# Tuning a minibinder against an ATP-binding protein

The target, an ATP-binding protein from a Bacteroidota bacterium (possibly a single domain): MEKKNSSVIRIALIGPESTAKSTLAEALAKYYNTVWVKEYSREYLSTLNRKYTLSDILTIAQQQLHQEKEALKNARSLLFADTELIISKVWCEDVFKTCPDWIMQQIPEYKYDLYLLTYPDLPWEHDAVRENPNRRMFFFDWYEKELKSIDAEYVIIKGEGDQRLENCITAIENFITHSKLKS

The starting 63-residue minibinder: MKFSFAEARRRLRAMSKGERAEYKREVLRELQAEADALGGSEEDADHRYRISVMADIVRRMGN

Co-folded model of the target and the binder:
Amino acid sequence: MEKKNSSVIRIALIGPESTAKSTLAEALAKYYNTVWVKEYSREYLSTLNRKYTLSDILTIAQQQLHQEKEALKNARSLLFADTELIISKVWCEDVFKTCPDWIMQQIPEYKYDLYLLTYPDLPWEHDAVRENPNRRMFFFDWYEKELKSIDAEYVIIKGEGDQRLENCITAIENFITHSKLKS
Amino acid sequence: MKFSFAEARRRLRAMSKGERAEYKREVLRELQAEADALGGSEEDADHRYRISVMADIVRRMGN
């Protein structure tokens, strides 16, 4: 359905809160002189004057995907997405015990070339979206299960500061230099 | 011999400005030769694309 830009490798950051996803996505985009797609949920929820519902998560997911499609027009070789639809699925299931069919269907259809799964080995930071520091490994394990279920290519990212970014770069560049096509 | 970003970065760090430019030209020439040797299959199209990404990154190395 969607026009495929075969000249762009799409890389998603996925992981629990306080694992530096946004910081890494932005830094990677700068390093590779390309664009990144900011997590829309923070903007959406910050302006919401009521308790969010399942329908709001669907709206967020749809806008996130739309923003990625727009960003692809300006991408150079690589695109970095700060969050993607597995996070939306887990969010729906954790909070509402169900997930809209649209989100479920889009996950394999818009599968990323590489997922960087951030490990919760960093100090907890305050975050309006998430309030429970004790559940980070629970979400990490859930995200990894979801990635495996779609046979995703992923790498677990550990470490702090500059080393964490270097580990992302290593994973990306190892992925790029594969001698044979991944399908 | 297989291209490696880590190896390229190590070599560039040890080089003068002129040596870096010459090394980068050599790497880009080798990458182009690899791309030129590919056929028209879907697998070759993806491989050619990956080579173009490698070349783009190499061009920006050491800047």
């Amino acid at each position: 359905m969607e026009k495929k830009n075969s000249s762009v490798i799409r890389i998603a950051l996925i992981g629990p809160e306080s694992t530096a996803k946004s910081t890494l996505a932005e830094a990677l985009a700068k390093y590779y002189n390309t664009v990144w797609v900011k997590e829309y949920s923070r903007e959406y929820l910050s302006t919401l004057n009521r308790k969010y519902t399942l329908s709001d998560i669907l709206t967020i997911a749809q806008q996130q995907l739309h923003q990625e499609k727009e960003a692809l027009k300006n991408a150079r070789s690589l695109l970095f997405a700060d969050t993607e639809l597995i996070i939306s699925k887990v969010w729906c299931e954790d909070v509402f015990k169900t997930c809209p069919d649209w989100i479920m269907q889009q996950i394999p259809e818009y599968k990323y070339d590489l997922y960087l799964l951030t490990y919760p080995d960093l100090p907890w930071e305050h975050d309006a979206v998430r309030e429970n520091p004790n559940r980070r490994m629970f979400f990490f394990d859930w995200y990894e299960k979801e990635l495996k279920s779609i046979d995703a290519e992923y790498v677990i990212i550990k470490g702090e500061g500059d080393q964490r970014l270097e580990n992302c770069i290593t994973a990306i560049e190892n992925f790029i230099t594969h001698s044979k096509l991944k399908s | 011999m297989k291209f490696s970003f880590a190896e390229a970065r190590r070599r560039l760090r040890a080089m003068s400005k002129g040596e870096r430019a010459e090394y980068k030209r050599e790497v880009l020439r080798e990458l182009q030769a690899e791309a030129d040797a590919l056929g028209g299959s879907e697998e070759d199209a993806d491989h050619r694309y990956r080579i173009s990404v490698m070349a783009d990154i190499v061009r920006r190395m050491g800047n």

The site centres on the target's hydrophobic Ile9 and Ile176, with target Tyr31, Tyr32, Arg76, Ser77 and Glu173 around them. The binder lays helix 3 across this surface and reaches it with Phe5 and Arg9 from helix 1. Below, target residues are labelled as such, and all others belong to the binder. Every structure and binding outcome here comes from prediction, not measurement.

## Step 1: F5Y+D46M

Phe5 rests against target Glu173, Ile176 and Thr177, and Asp46, in helix 3, against target Leu181. Carrying F5Y+D46M, the binder forms a predicted interaction far weaker than that of the starting design, which remains the current lead. No reliable pose emerges. Tyrosine's hydroxyl may be hard to accommodate, but either mutation could be responsible.

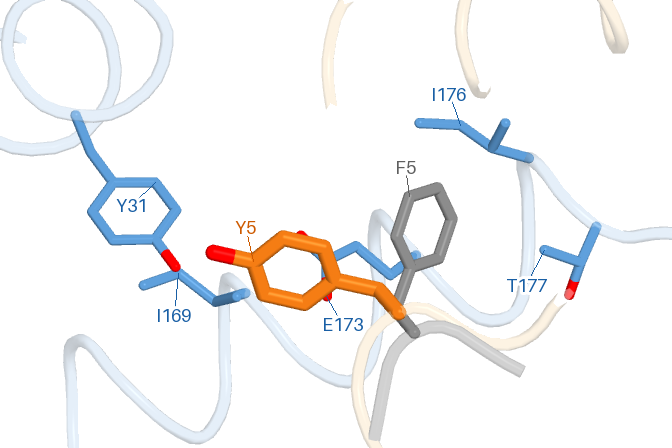
F5Y overlaid on the earlier pose, with the old side chain gray, the new one orange, and target residues including Glu173 and Ile176 blue. Only one of the repeated predictions is pictured each time, with dashes for its possible hydrogen bonds; a bond that most other predictions lack is treated as absent in the text.

## Step 2: H47R+V53I

In helix 3, His47 has no lasting contact, while Val53 sits against target Ile9, Ser77 and Ile176. The variant is predicted to perform better than the current lead and replaces it. Arg47 hydrogen-bonds to the backbone of target Thr177, and Ile53 keeps valine's partners. The new bond, fuller hydrophobic packing or both may explain the gain.

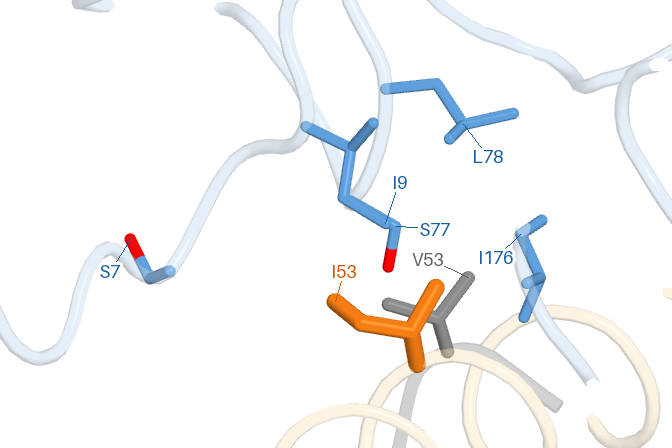
V53I beside target Ile9, Ser77 and Ile176.

## Step 3: Y49L+I53Q

Tyr49, in helix 3, lies against target Ser6, Ser7 and Ile9, bonding to the target's Ser6 backbone. Ile53 covers the hydrophobic centre. In predicted binding, the pair is a step backward from the current lead. Leu49 meets target Ser7 and Leu181, while Gln53 takes over the backbone bond but leaves target Ser77 and Ile176. A polar amide probably suits the centre poorly.

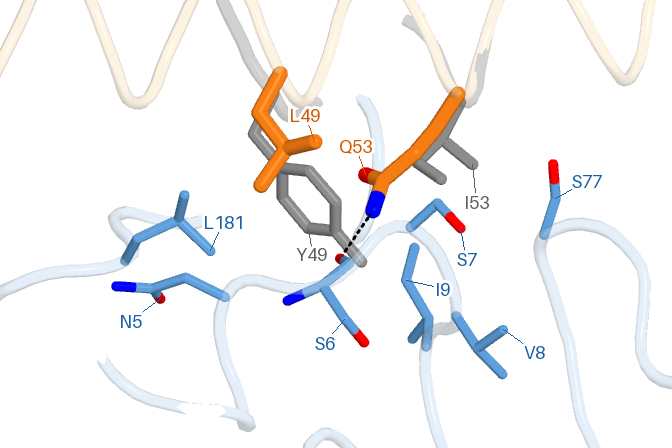
Y49L+I53Q with target Ser6, Ser7, Ile9 and Leu181.

## Step 4: D46Y

Asp46 has no stable partner in the current lead. With D46Y, the binder forms a weaker modelled interaction. Tyr46 only grazes target Asp113 and Phe175. Tyr49 gains contacts, but Phe5 loses target Ile176, so the new ring may shift the interface without finding a seat itself.

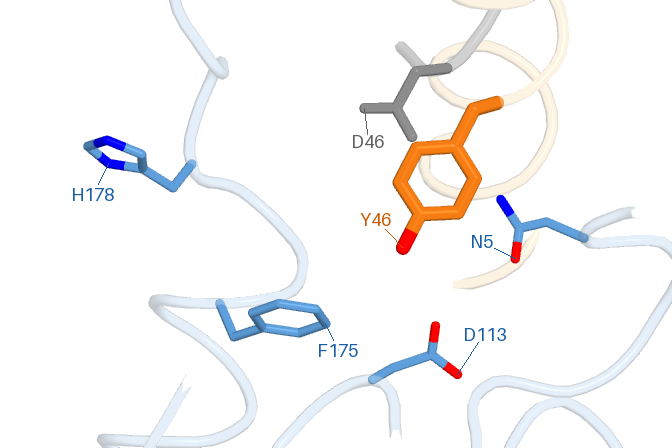
D46Y near target Asp113 and Phe175.

## Step 5: I53L+R60K

Ile53 touches target Ile9, Ser77 and Ile176, and Arg60, late in helix 3, bonds to the backbone of target Arg76. This variant is predicted to perform worse than the current lead. Leu53 loses target Ile9, and Lys60 merely brushes target Tyr32 and Asn33. Side-chain shape may matter at 53, although the lost bond could also contribute.

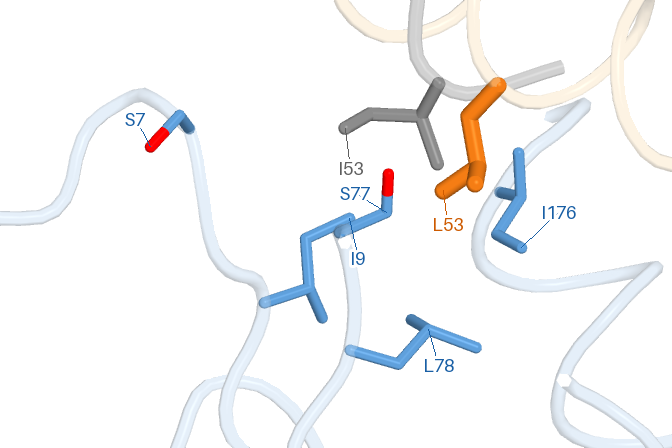
I53L among target Ile9, Ser77 and Ile176.

## Step 6: F5L+D46A

Phe5 lies on target Glu173, Ile176 and Thr177, while Asp46 remains unengaged. For computed binding, F5L+D46A is a large setback from the current lead. The binder cannot be placed with confidence. Losing the aromatic ring seems the likelier cause, though the pair does not isolate it.

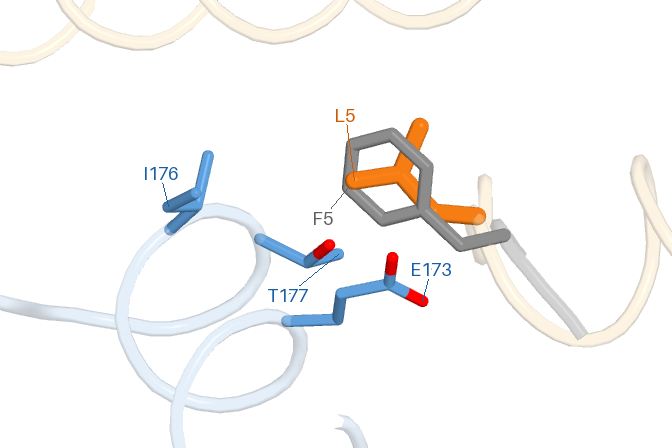
F5L facing target Glu173, Ile176 and Thr177.

## Step 7: Y49R

Tyr49 contacts target Ser6, Ser7 and Ile9. Carrying Y49R, the binder forms a stronger predicted interaction and becomes the current lead. Arg49 stays against target Ser6, bonds to the backbone of target Val8 and makes a salt bridge with target Asp113. These polar links apparently outweigh the like charge of nearby target Lys4.

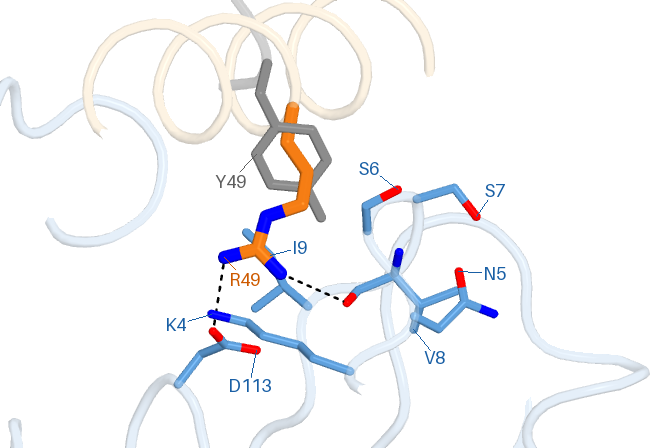
Y49R with target Lys4, Ser6, Val8 and Asp113.

## Step 8: E43R+I53A+D56T+I57W

Along helix 3, Glu43 grazes target Leu181, Ile53 fills the centre, Asp56 pairs with target Arg76 and Ser77, and Ile57 leans on target Tyr32. The variant performs far worse than the current lead in the prediction. Without a dependable pose, the cause is uncertain: a cavity at 53, a lost salt bridge at 56 and crowding at 57 are all plausible.

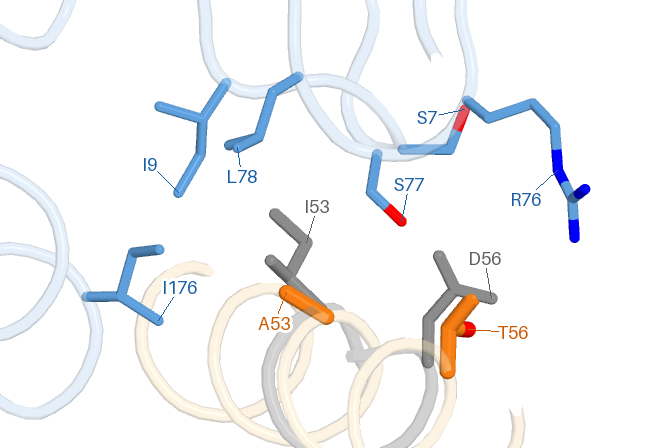
I53A+D56T overlaid on the earlier pose, near target Ile9, Arg76 and Ser77.

## Step 9: A8V+A45E+D46Y+R60N

Ala8, Ala45 and Asp46 make no lasting contacts. Arg60 now bonds to the backbone of target Tyr32 but lies near positively charged target Arg76. In predicted binding, the set is an improvement, and all four mutations enter the current lead.

Val8 and Glu45 remain unengaged. Tyr46 settles against target Ser179, Lys180 and Leu181, hydrogen-bonding to the serine, and Asn60 bonds to target Arg76. Arg50 trades its bond to the backbone of target Phe175 for one to target Ser179, and gains packing with target Ile9 and Ile176. Better loop coverage and less repulsion probably help. Since D46Y alone loses in step 4, its value seems to depend on its surroundings.

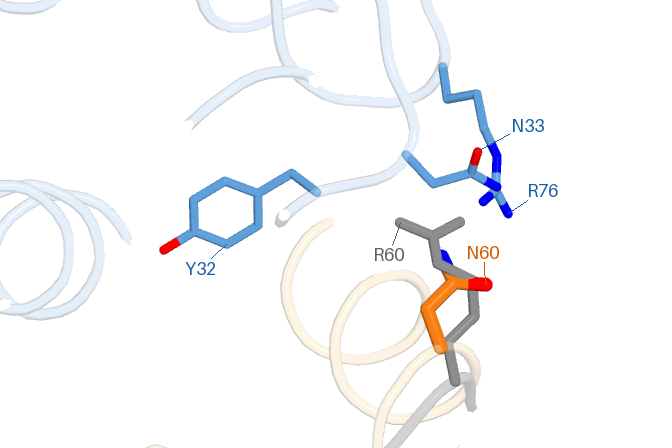
R60N beside target Tyr32, Asn33 and Arg76.

## Step 10: R9P+R49K+D56E+I57R

Arg9 engages target Tyr31 and Glu173, while Arg49 now only skims target Ser6. Asp56 holds target Arg76 and Ser77, and Ile57 meets target Tyr32. With these mutations, the modelled interaction is far weaker than the current lead's, and no trustworthy pose results. Proline may disrupt helix 1 while removing a salt bridge, but the other changes could share the blame.

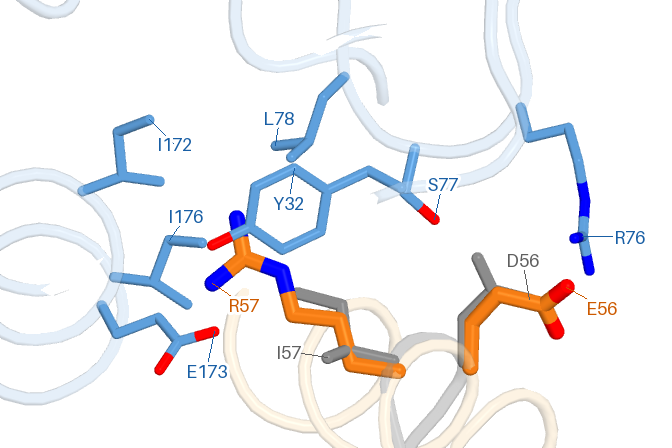
D56E+I57R overlaid on the earlier pose, near target Tyr32, Arg76 and Ser77.

## Step 11: E42R+R47F+R49Y+I53F

Glu42 touches target Leu181, Arg47 bonds to the backbone of target Thr177, Arg49 skims target Ser6, and Ile53 occupies the centre. This variant is expected to perform far worse than the current lead. Its placement is too uncertain to read contacts from. Phenylalanine cannot make arginine's side-chain bonds at 47 and may be too bulky at 53.

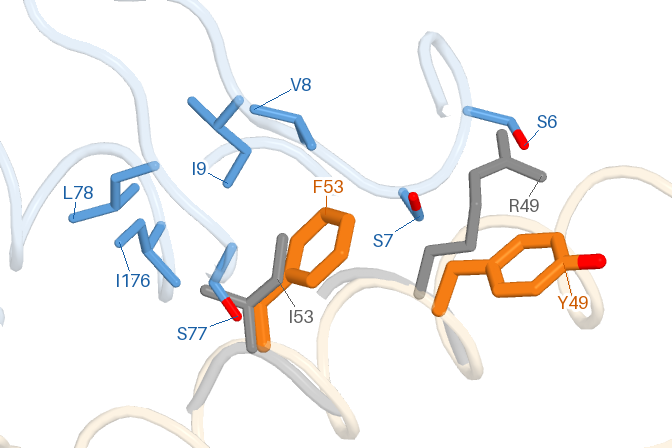
R49Y+I53F with target Ser6, Ile9 and Ile176.

## Step 12: Y46R

Tyr46 covers the target loop from Ser179 to Leu181. In computed binding, Y46R is a long step backward from the current lead. Arg46 finds no stable partner, Arg47 loses its backbone bond, and Arg50 leaves target Ile9 and Ile176. This single mutation suggests that the tyrosine also steadies its neighbours on helix 3.

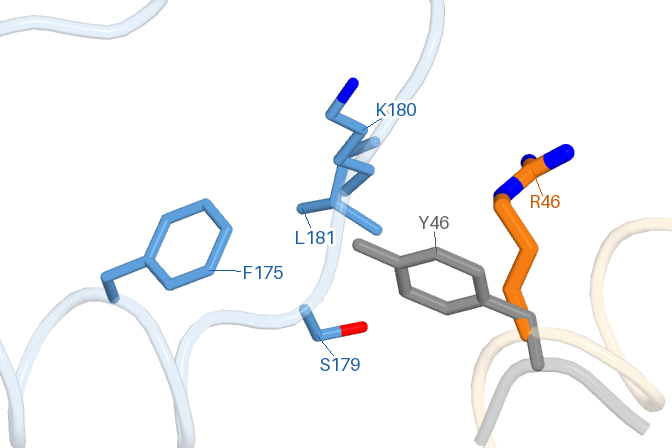
Y46R beside target Ser179, Lys180 and Leu181.

## Step 13: F5L+E43V

Phe5 rests on target Glu173 and Ile176, and Glu43 on target Leu181. Carrying F5L+E43V, the binder forms a far weaker predicted interaction than the current lead. Val43 retains its partner, but Leu5 loses target Ile176, and both Tyr46 and Arg50 lose their bonds to target Ser179. Leucine probably lacks the ring's reach, though it is not tested alone.

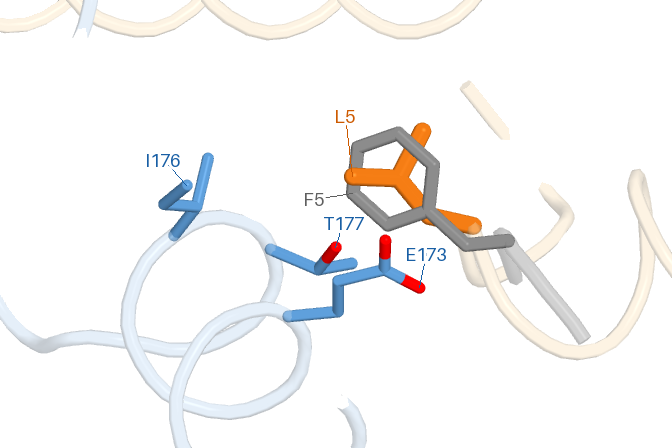
F5L next to target Glu173, Ile176 and Thr177.

## Step 14: E26Q+G62L

Neither Glu26, in helix 2, nor Gly62, in the terminal loop, holds a target contact. The variant is predicted to perform about on par with the current lead and is not adopted. Both new side chains also stay off the target, which likely explains the indifference.

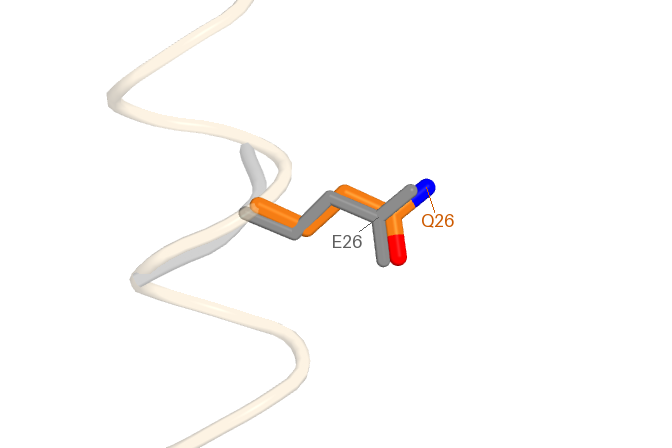
E26Q, with no target residue close enough to draw.

## Step 15: D56N+N60R

Asp56 forms a salt bridge with target Arg76 and a hydrogen bond with target Ser77, while Asn60 bonds to the same arginine. For modelled binding, the pair is a large loss relative to the current lead. Asn56 keeps only the serine bond, and Arg60 lies against target Asn33, close to target Arg76. Exchanging attraction for repulsion is the likely cause, and Arg9 and Tyr46 also lose contacts farther away.

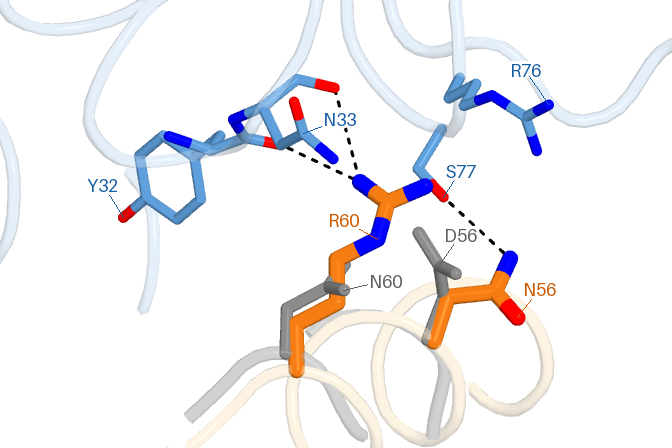
D56N+N60R around target Asn33, Arg76 and Ser77.

## Step 16: R49Y

Arg49 makes only glancing contact with target Ser6. With tyrosine restored, the predicted interaction is weaker than the current lead's. Tyr49 regains target Ser6, Ser7 and Ile9, yet Tyr46 loses its packing against target Ser179. Together with step 4, this hints that tyrosines at 46 and 49 fit poorly together.

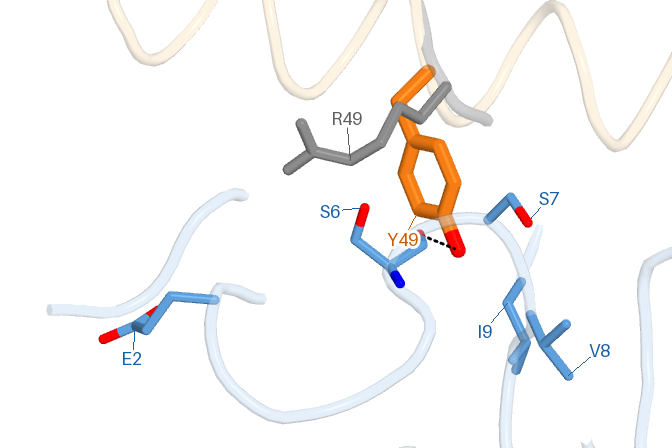
R49Y alongside target Ser6, Ser7 and Ile9.

## Step 17: F3H+R9V+R47Y+R50E

Phe3, in the opening loop, brushes target Thr177. Arg9 holds target Tyr31 and Glu173, Arg47 bonds to target Thr177, and Arg50 meets target Ile9, Ile176 and Ser179. The variant is predicted to perform far worse than the current lead. The binder adopts a different pose, with Val9 on target Ser46, Tyr47 and Glu50 just reaching target Lys51, and His3 free. Removing these arginines probably costs it the original site.

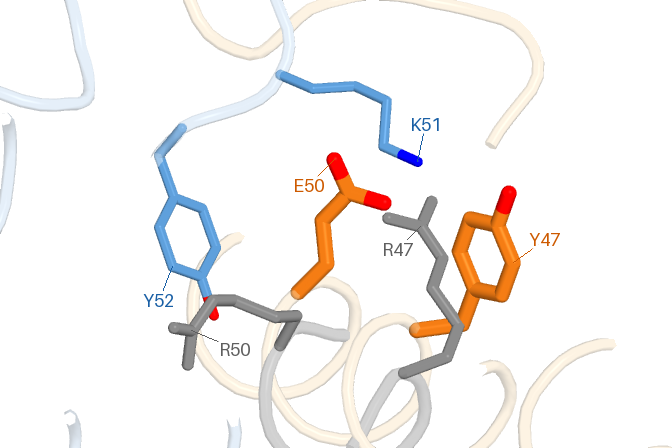
R47Y+R50E near target Lys51 and Tyr52, with the old binder overlaid on the new pose.

## The resulting design

The overall best design comes from step 9. It carries A8V+A45E+D46Y+H47R+Y49R+V53I+R60N and is predicted to bind far better than the start, with a confidently modelled interface.

Its sequence: MKFSFAEVRRRLRAMSKGERAEYKREVLRELQAEADALGGSEEDEYRRRRISIMADIVRNMGN

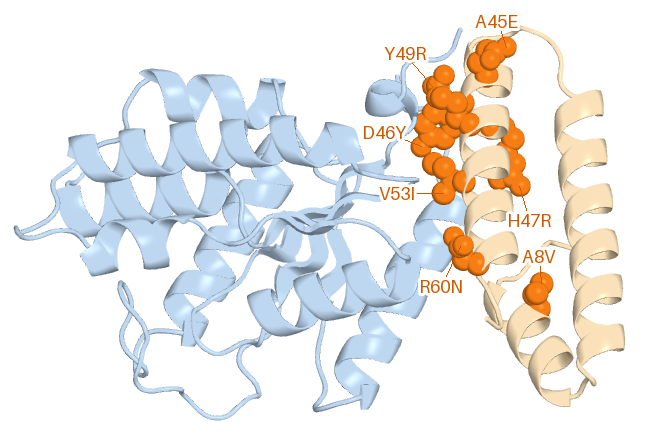
The final complex, with the target pale blue, the binder pale orange and side chains that differ from the start as orange spheres.

## What this target wants from a binder

The predictions favor a hydrophobic core, with Phe5, Ile53 and Met54 around target Ile176 and Ile57 on target Tyr32. Around it, they favor arginines that reach polar partners: Arg9 to target Tyr31 and Glu173, Arg47 to the backbone of target Thr177, and Arg50 to target Ser179. Facing target Arg76, an acid at 56 and a neutral hydrogen-bonding residue at 60 fare best. These preferences rest on modelled contacts and grouped mutations, so they are tentative individually.

Single mutations give firmer support to arginine over tyrosine at 49, and to tyrosine over arginine at 46 once that ring is seated on the target's Ser179 loop.

The predictions disfavor designs that replace Phe5, put a small, polar or differently shaped residue at 53, bring positive charge toward target Arg76, pair tyrosines at 46 and 49, or strip away the interface arginines.